Client: How does a binder cover a helical surface where greasy side chains lie among lysines and asparagines? The target is an HPt domain-containing protein from Pseudoalteromonas, and the binder is a 69-residue minibinder.

Target sequence: MNTQPDELKTLNRSTIIDLVGDEPDKIKKFHSEFLAQAASVLKTIVKSFNINDFGELKSQAHFLKTSARAVGAERSAYFLETIEHYSLAKNKAAIKQVIIKLNSEFIAIKKELTNGE

Starting binder: SREQKRRIFRLAQELLEEDDPEEQMRIARELLGALKEAGNPLAESFEREVETGESLLGLALYVQYSVAN

Backbone model:
């Protein structure tokens, strides 16, 4: 399973600094809130996937992608956009593969927040 | 324990990667056993989904996320 080119970040710190300033407590708060939102939206994505609701799948992926971009979660945004594309194509097998990769990316974000303190 | 969490993570990954429904169920039951042995609070929810035959994808993903450091 290939990932995006090296320029995509798990968390691009420059993006969040542009949003809230170089204030470590605020940055951690926004990243933690993104993870909480991501967990909730992923549950909805999986439910939509199980019942073949590709429209809701695309809508939820698009919604979370906007948040991912705002906080600098570039690889998360890439995977979410990929889910949007496969939802339009109704390619359920490909969507499942990307959902698994997206979950691994959220684990990577969680580890960065723990180790980056 | 760290060893129990690593085993749970590995079993969840195996379940996610398996496409054969019969093999998925075998791995799911092994994962349930590991959750029970560890006293993991997700064991009840996971057992219910295994017994009802509902999709295990969401719970496997969440189990993996919750035990990762």
């Amino acid at each position: 399973m290939n990932t995006q080119p090296d320029e995509l970040k798990t968390l691009n710190r420059s993006t969040i600094i542009d949003l809230v300033g170089d204030e470590p407590d605020k940055i951690k708060k926004f990243h933690s809130e993104f993870l909480a939102q991501a967990a909730s939206v992923l549950k909805t994505i999986v439910k939509s996937f199980n019942i073949n609701d590709f429209g809701e799948l695309k809508s939820q992926a698009h919604f979370l992608k906007t948040s991912a971009r705002a906080v600098g979660a570039e690889r998360s945004a890439y995977f979410l956009e990929t889910i949007e594309h496969y939802s339009l194509a109704k390619n359920k097998a490909a969507i499942k593969q990307v959902i698994i990769k997206l979950n691994s990316e959220f684990i990577a974000i969680k580890k960065e927040l723990t180790n980056g303190e | 324990s760290r060893e129990q969490k690593r085993r749970i993570f590995r079993l969840a990954q195996e379940l996610l990667e398996e496409d054969d429904p019969e093999e998925q169920m075998r791995i799911a039951r092994e994962l349930l056993g590991a959750l029970k042995e560890a006293g993991n609070p997700l064991a009840e929810s996971f057992e219910r989904e295994v017994e009802t035959g509902e999709s295990l994808l969401g719970l496997a993903l969440y189990v993996q996320y919750s035990v990762a450091n």

Consultant: It has to bury the hydrophobic patches while accommodating their polar neighbours. All structures and binding outcomes here are computed, not measured.

From the binder's first helix, Phe9 meets target Ile107 and Leu16 meets target Ile100. Its fourth helix lays Leu57, Leu61, Tyr65 and Ala68 across the site. In its loops, Asp19 forms a salt bridge with target Lys96, and Ser55 hydrogen-bonds to target Asn50.

Client: Agree or disagree: the mutant with glutamate in place of Leu16 and isoleucine in place of Gly58 binds better than the start?

Consultant: Disagree; it is predicted to bind far worse, and no reliable pose emerges. A charge beside target Ile100 could be costly, as could bulk where glycine grazes target Val46.

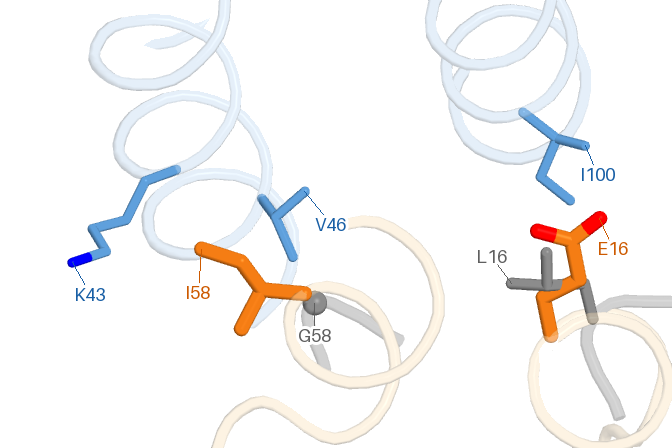
Glutamate replacing Leu16 and isoleucine replacing Gly58 near target Lys43, Val46 and Ile100, with old side chains gray, new ones orange and target residues blue. Here and below, any dashes link polar atoms that lie close in one sampled model; the discussion ignores those that don't recur across predictions.

Client: Does alanine in place of Leu16 make a weaker binder?

Consultant: No, a much stronger one in the prediction, and it becomes the running best. Alanine still touches target Ile100, binder residues 16 and 18 gain backbone hydrogen bonds with target Lys96, and binder Gln64 reaches target Asn103 and Ile107. The smaller side chain probably lets the helix settle closer.

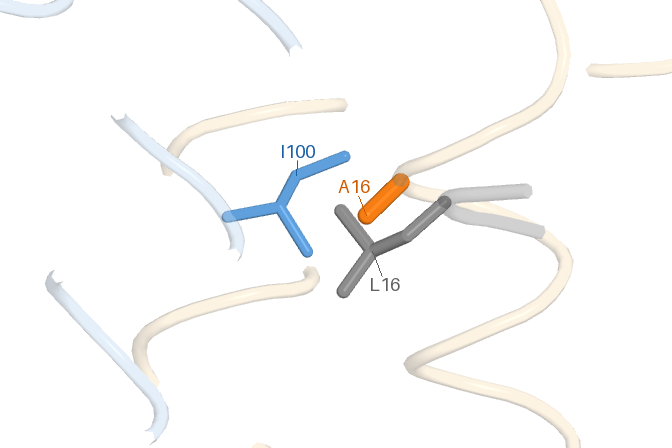
Alanine replacing Leu16 beside target Ile100.

Client: Suppose we had asparagine in place of Ser55 and phenylalanine in place of Tyr65. Would binding be poorer?

Consultant: No, it is modelled as better, and both carry forward. Asn55 keeps the bond to target Asn50. Phe65 retains target Phe106, Ile107 and Lys110 and adds Leu35, a largely greasy setting for its ring. Binder Tyr62 gains target Lys43 while Gln64 loses its contacts. Neither mutation can take sole credit.

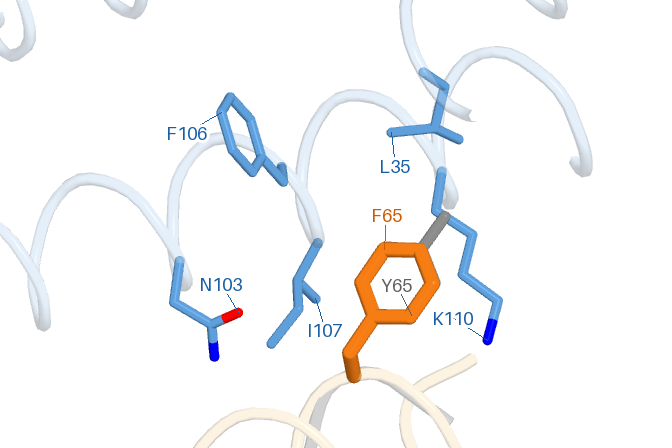
Phenylalanine replacing Tyr65 among target Leu35, Phe106, Ile107 and Lys110.

Client: Would asparagine in place of Leu61 and glutamate in place of Ala68 compromise the hold?

Consultant: Yes, severely, according to the prediction, which finds no dependable pose. Leu61 lies against target Ile100 and Asn103, and Ala68 against target Ile107. Polar replacements probably suit those isoleucines poorly.

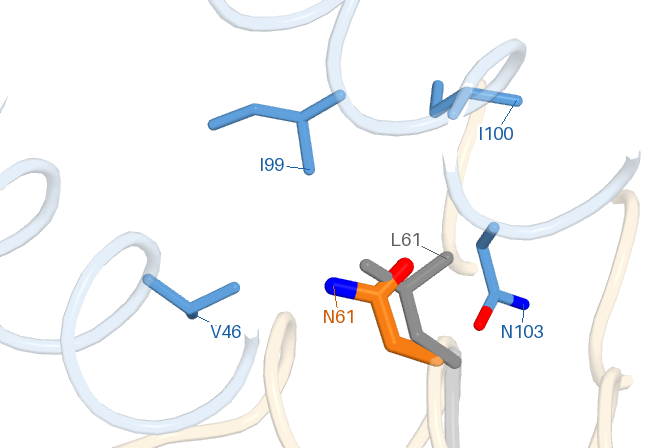
Asparagine replacing Leu61, overlaid on the earlier pose, near target Val46, Ile99, Ile100 and Asn103.

Client: Agree or disagree: glutamate in place of Tyr62 beats the running best?

Consultant: Disagree; predicted binding is about equal, so tyrosine stays. Packing against target Lys43 becomes a salt bridge and binder Gln64 regains its contacts, but Leu61 loses target Ile100. These changes may cancel.

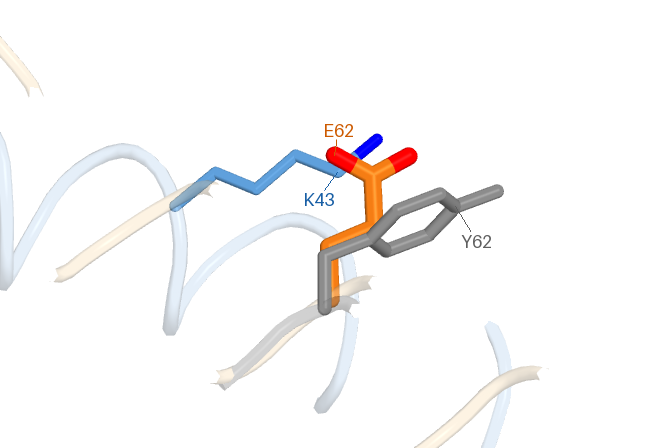
Glutamate replacing Tyr62 beside target Lys43.

Client: Do alanine in place of Leu59 and arginine in place of Phe65 weaken binding?

Consultant: No, they are predicted to strengthen it, giving a new running best. Arg65 gives up target Leu35, Phe106 and Lys110, keeps Ile107 and hydrogen-bonds to Asn103, as binder Gln64 now does. Binder Leu61 and Tyr62 lose some contacts. Position 59 has no lasting target contact either way, but could contribute indirectly.

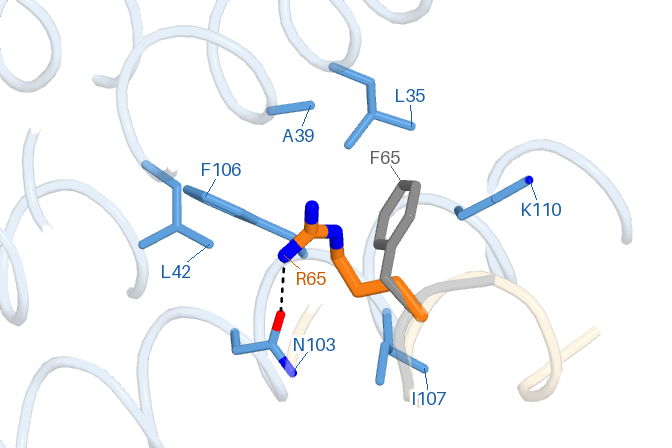
Arginine replacing Phe65 near target Leu35, Asn103, Phe106 and Ile107.

Client: Suppose there were serine in place of Asp19 and tyrosine in place of Leu57. Would the binder be poorer?

Consultant: Yes, far poorer in the model. Serine loses the salt bridge to target Lys96. Tyrosine keeps leucine's target partners, Val46, Phe49 and Lys96, adding Ile99, Ile100 and a bond to the Lys96 backbone. The lost charge or added bulk may outweigh those gains.

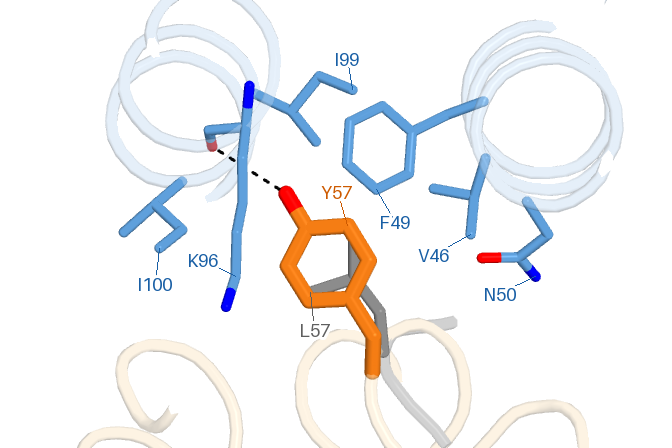
Tyrosine replacing Leu57 among target Val46, Phe49, Lys96, Ile99 and Ile100.

Client: Would lysine in place of Glu54 and phenylalanine in place of Arg65 loosen the hold?

Consultant: Unlikely; the predicted hold stays about the same, and neither is kept. Loop position 54 bonds to target Asn50 through backbone with either charge. Phenylalanine trades the bond to target Asn103 for its former hydrophobic contacts, perhaps an even exchange.

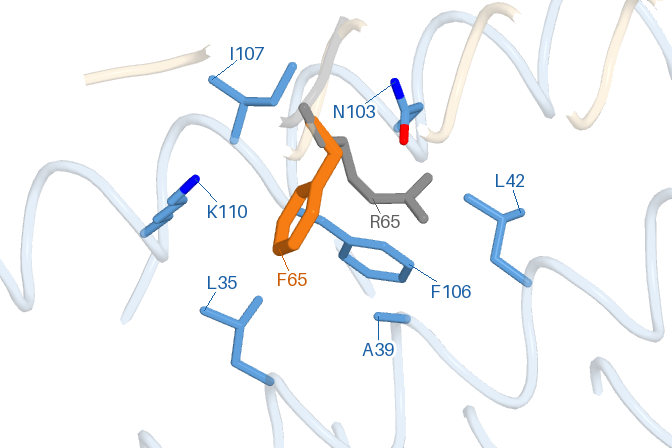
Phenylalanine replacing Arg65 near target Leu35, Asn103, Phe106 and Ile107.

Client: Agree or disagree: tyrosine in place of Gln24 with tryptophan in place of Leu57 makes a better binder?

Consultant: Disagree; computed binding is far worse. Position 24, in the second helix, loses its faint touch on target Lys96. Tryptophan adds target Ile99 and the nearby loop gains contacts, but binder Glu18 loses its bond to Lys96. The large ring may disturb the seating.

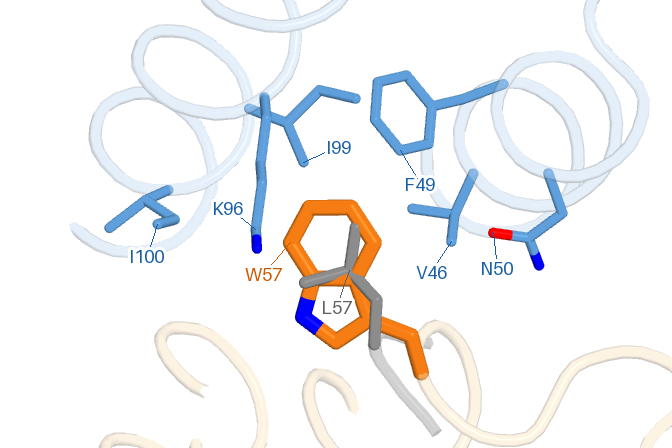
Tryptophan replacing Leu57 among target Val46, Phe49, Lys96 and Ile99.

Client: Do glutamate in place of Asn55 and tryptophan in place of Arg65 make binding weaker?

Consultant: Yes, much weaker by prediction. The bonds to target Asn50 and Asn103 persist, while tryptophan leaves target Ile107 for Leu35, Ala39 and Phe106. Uncovering Ile107 might matter, as might the loop's new charge.

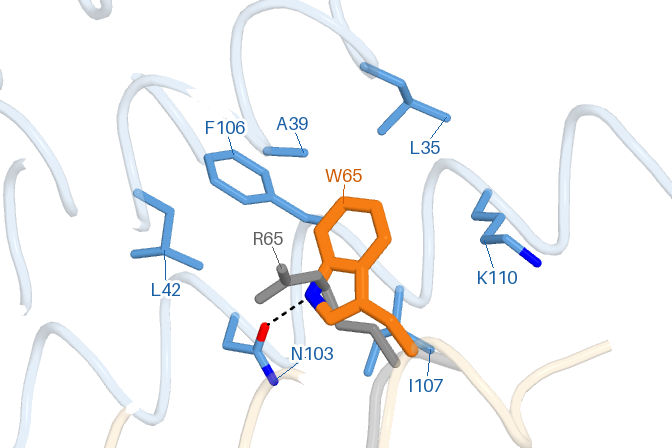
Tryptophan replacing Arg65 near target Leu35, Ala39, Asn103, Phe106 and Ile107.

Client: Suppose glutamate stood in place of Asn69. Would binding suffer?

Consultant: No, it is expected to be about as good, and asparagine stays. The binder's terminal residue goes from resting on target Lys110 to merely brushing it, suggesting that this contact matters little.

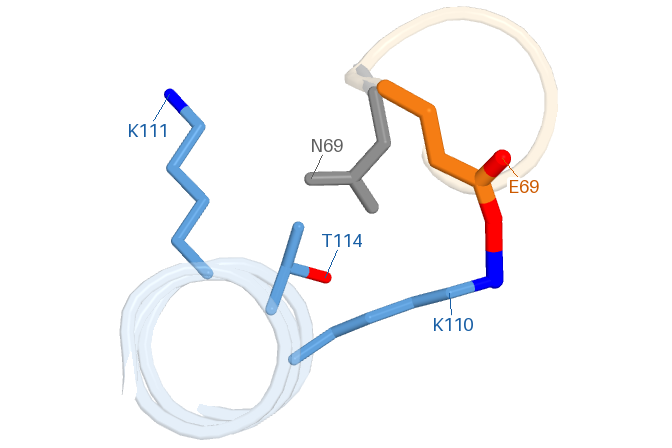
Glutamate replacing Asn69 near target Lys110, Lys111 and Thr114.

Client: Would methionine in place of Phe9 and phenylalanine in place of Leu61 compromise the hold?

Consultant: Yes, the modelled hold is far weaker. Phe61 reaches beyond target Asn103 to Val46, Ile99 and Ile100, but binder positions 9 and 68 both lose target Ile107. The new ring may prop the helices apart.

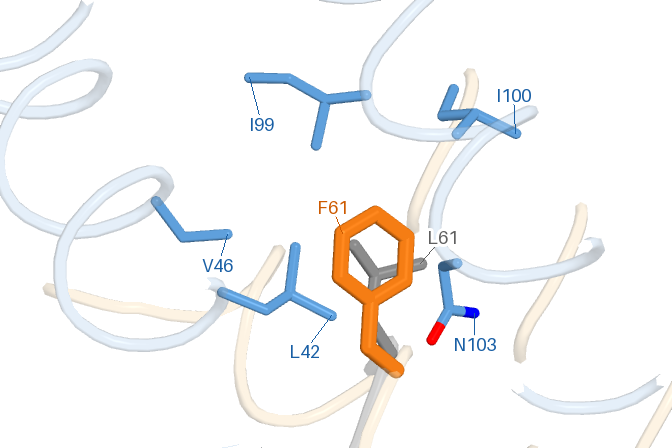
Phenylalanine replacing Leu61 among target Val46, Ile99, Ile100 and Asn103.

Client: Agree or disagree: tyrosine in place of Phe9 with phenylalanine in place of Leu61 improves on the running best?

Consultant: Disagree; it is predicted to bind worse. Phe61 adds the same contacts, while Tyr9 only skims target Ile107. The loss is smaller than with methionine, suggesting that position 9 prefers an aromatic ring.

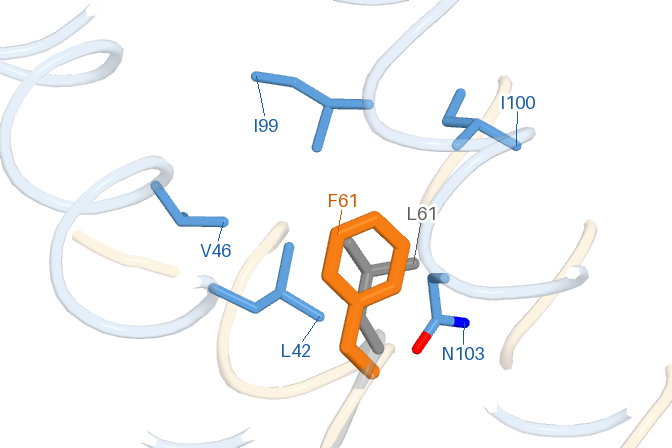
Phenylalanine replacing Leu61 near target Leu42, Val46, Ile99, Ile100 and Asn103.

Client: Do aspartate in place of Asn55 and phenylalanine in place of Arg65 weaken the binder?

Consultant: No, computed binding is essentially unchanged, and the running best stands. Aspartate preserves the bond to target Asn50. Phenylalanine again swaps target Asn103 for the patch around Leu35 and Phe106, so arginine appears replaceable.

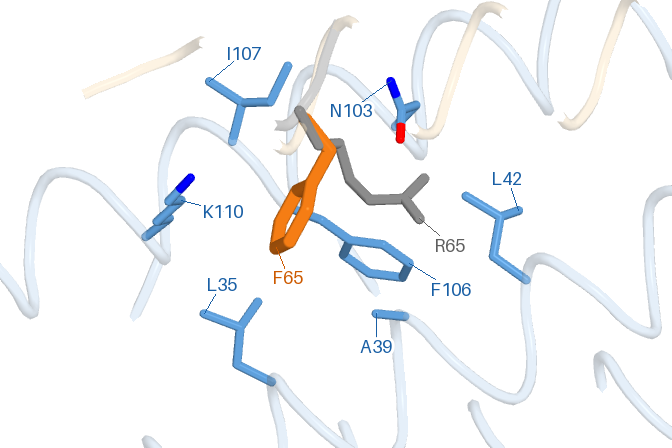
Phenylalanine replacing Arg65 near target Leu35, Ala39, Asn103 and Phe106.

Client: Suppose the mutant had tryptophan in place of Gln24 and histidine in place of Arg65. Would it bind more poorly?

Consultant: Yes, far more poorly in the prediction. Histidine keeps arginine's target partners, Asn103 and Ile107, tryptophan finds no stable contact, and binder Leu57 exchanges target Val46 for Ile99. These modest changes don't explain so large a drop.

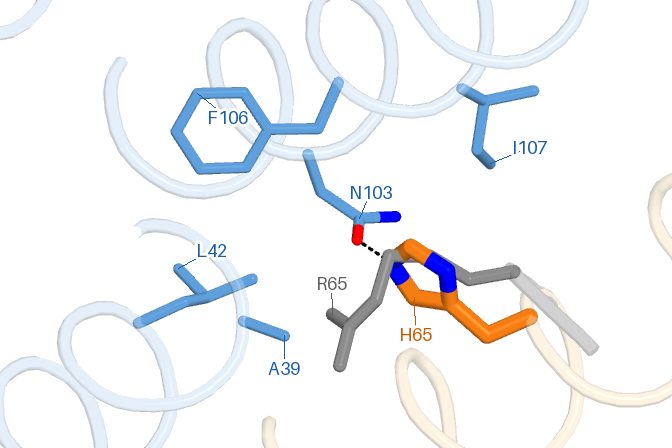
Histidine replacing Arg65 near target Asn103, Phe106 and Ile107.

Client: Would isoleucine in place of Ala16 and glutamine in place of Asn69 undermine the hold?

Consultant: Yes, the expected loss is large. Position 16 keeps target Lys96 and Ile100, and position 69 keeps target Lys110, but binder Phe9 loses target Ile107. Branched isoleucine may displace the first helix.

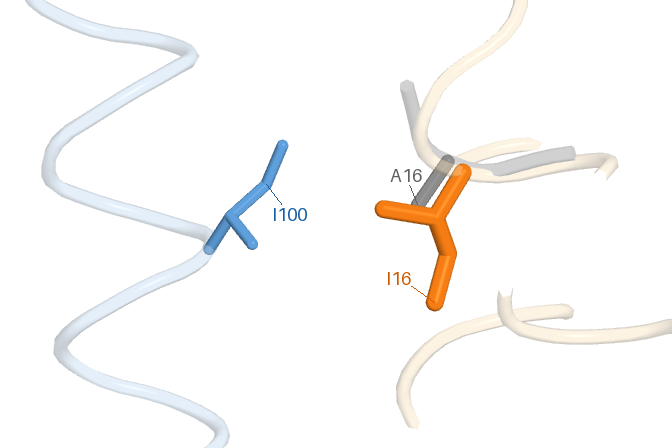
Isoleucine replacing Ala16 beside target Ile100.

Client: Agree or disagree: serine in place of Asp19 with methionine in place of Arg65 binds better?

Consultant: Disagree; modelled binding is far worse. The salt bridge to target Lys96 goes, and methionine lies against target Phe106 and Ile107 without bonding to Asn103. The binder shifts, and its Leu57 leaves target Val46. Losing both polar anchors plausibly lets it slide.

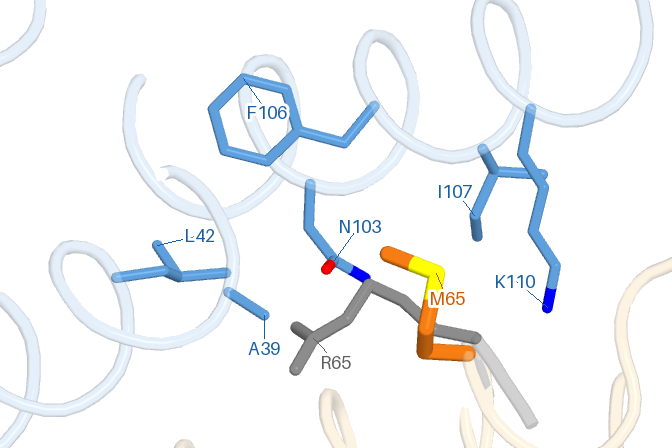
Methionine replacing Arg65 near target Asn103, Phe106 and Ile107.

Client: Do isoleucine in place of Ala16 and isoleucine in place of Ala68 make a weaker binder?

Consultant: Yes, it is predicted to be much weaker. Both positions keep their partners, and Ile68 adds target Lys111 to Ile107, so the contacts offer no explanation. Crowding at position 16 would fit the other mutants there.

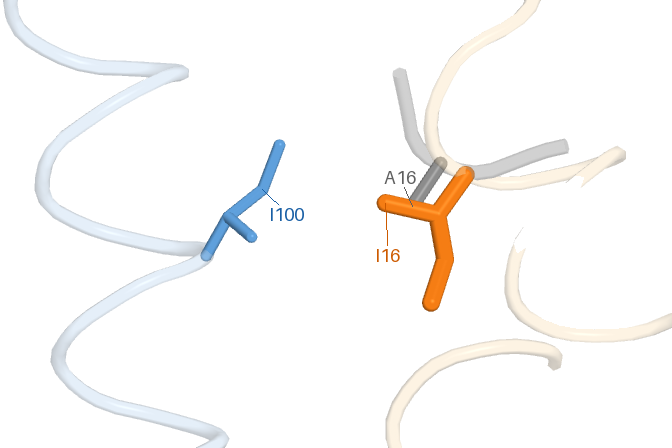
Isoleucine replacing Ala16 next to target Ile100.

Client: Which design comes out best overall?

Consultant: The one with alanine in place of Leu16, asparagine in place of Ser55, alanine in place of Leu59 and arginine in place of Tyr65. It has a confidently modelled interface and is predicted to bind far better than the start.

Its sequence: SREQKRRIFRLAQELAEEDDPEEQMRIARELLGALKEAGNPLAESFEREVETGENLLGAALYVQRSVAN

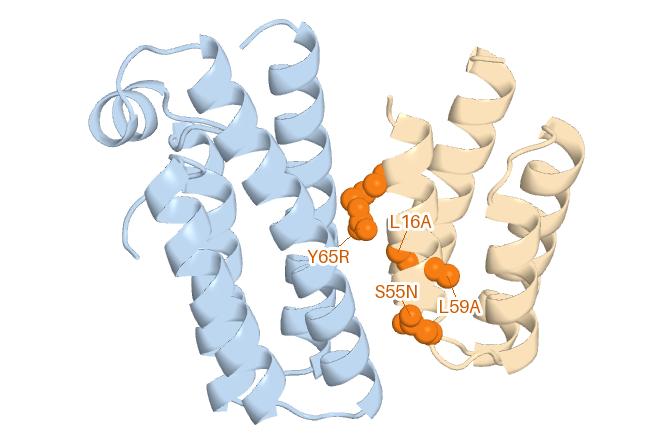
The whole final complex, with the target pale blue, the binder pale orange and side chains that differ from the start as orange spheres.

Client: What does this target want from a binder?

Consultant: Most clearly, the predictions favor a small side chain at binder position 16, against target Ile100. Other preferences rest on paired mutations and are less certain. They favor Phe9 and Ala68 against target Ile107, Leu57 against target Val46 and Phe49, and Leu61 against target Asn103. For polar contacts, they favor Asp19 opposite target Lys96 and asparagine or aspartate at 55 for target Asn50. Position 65 takes arginine or phenylalanine, both covering target Ile107.

They disfavor mutants with bulk or charge at 16, serine at 19, aromatic rings at 24, 57 or 61, or polar replacements at 61 and 68 together. Extra contacts alone do not ensure better predicted binding; side chains that fit while preserving the polar anchors appear to matter more.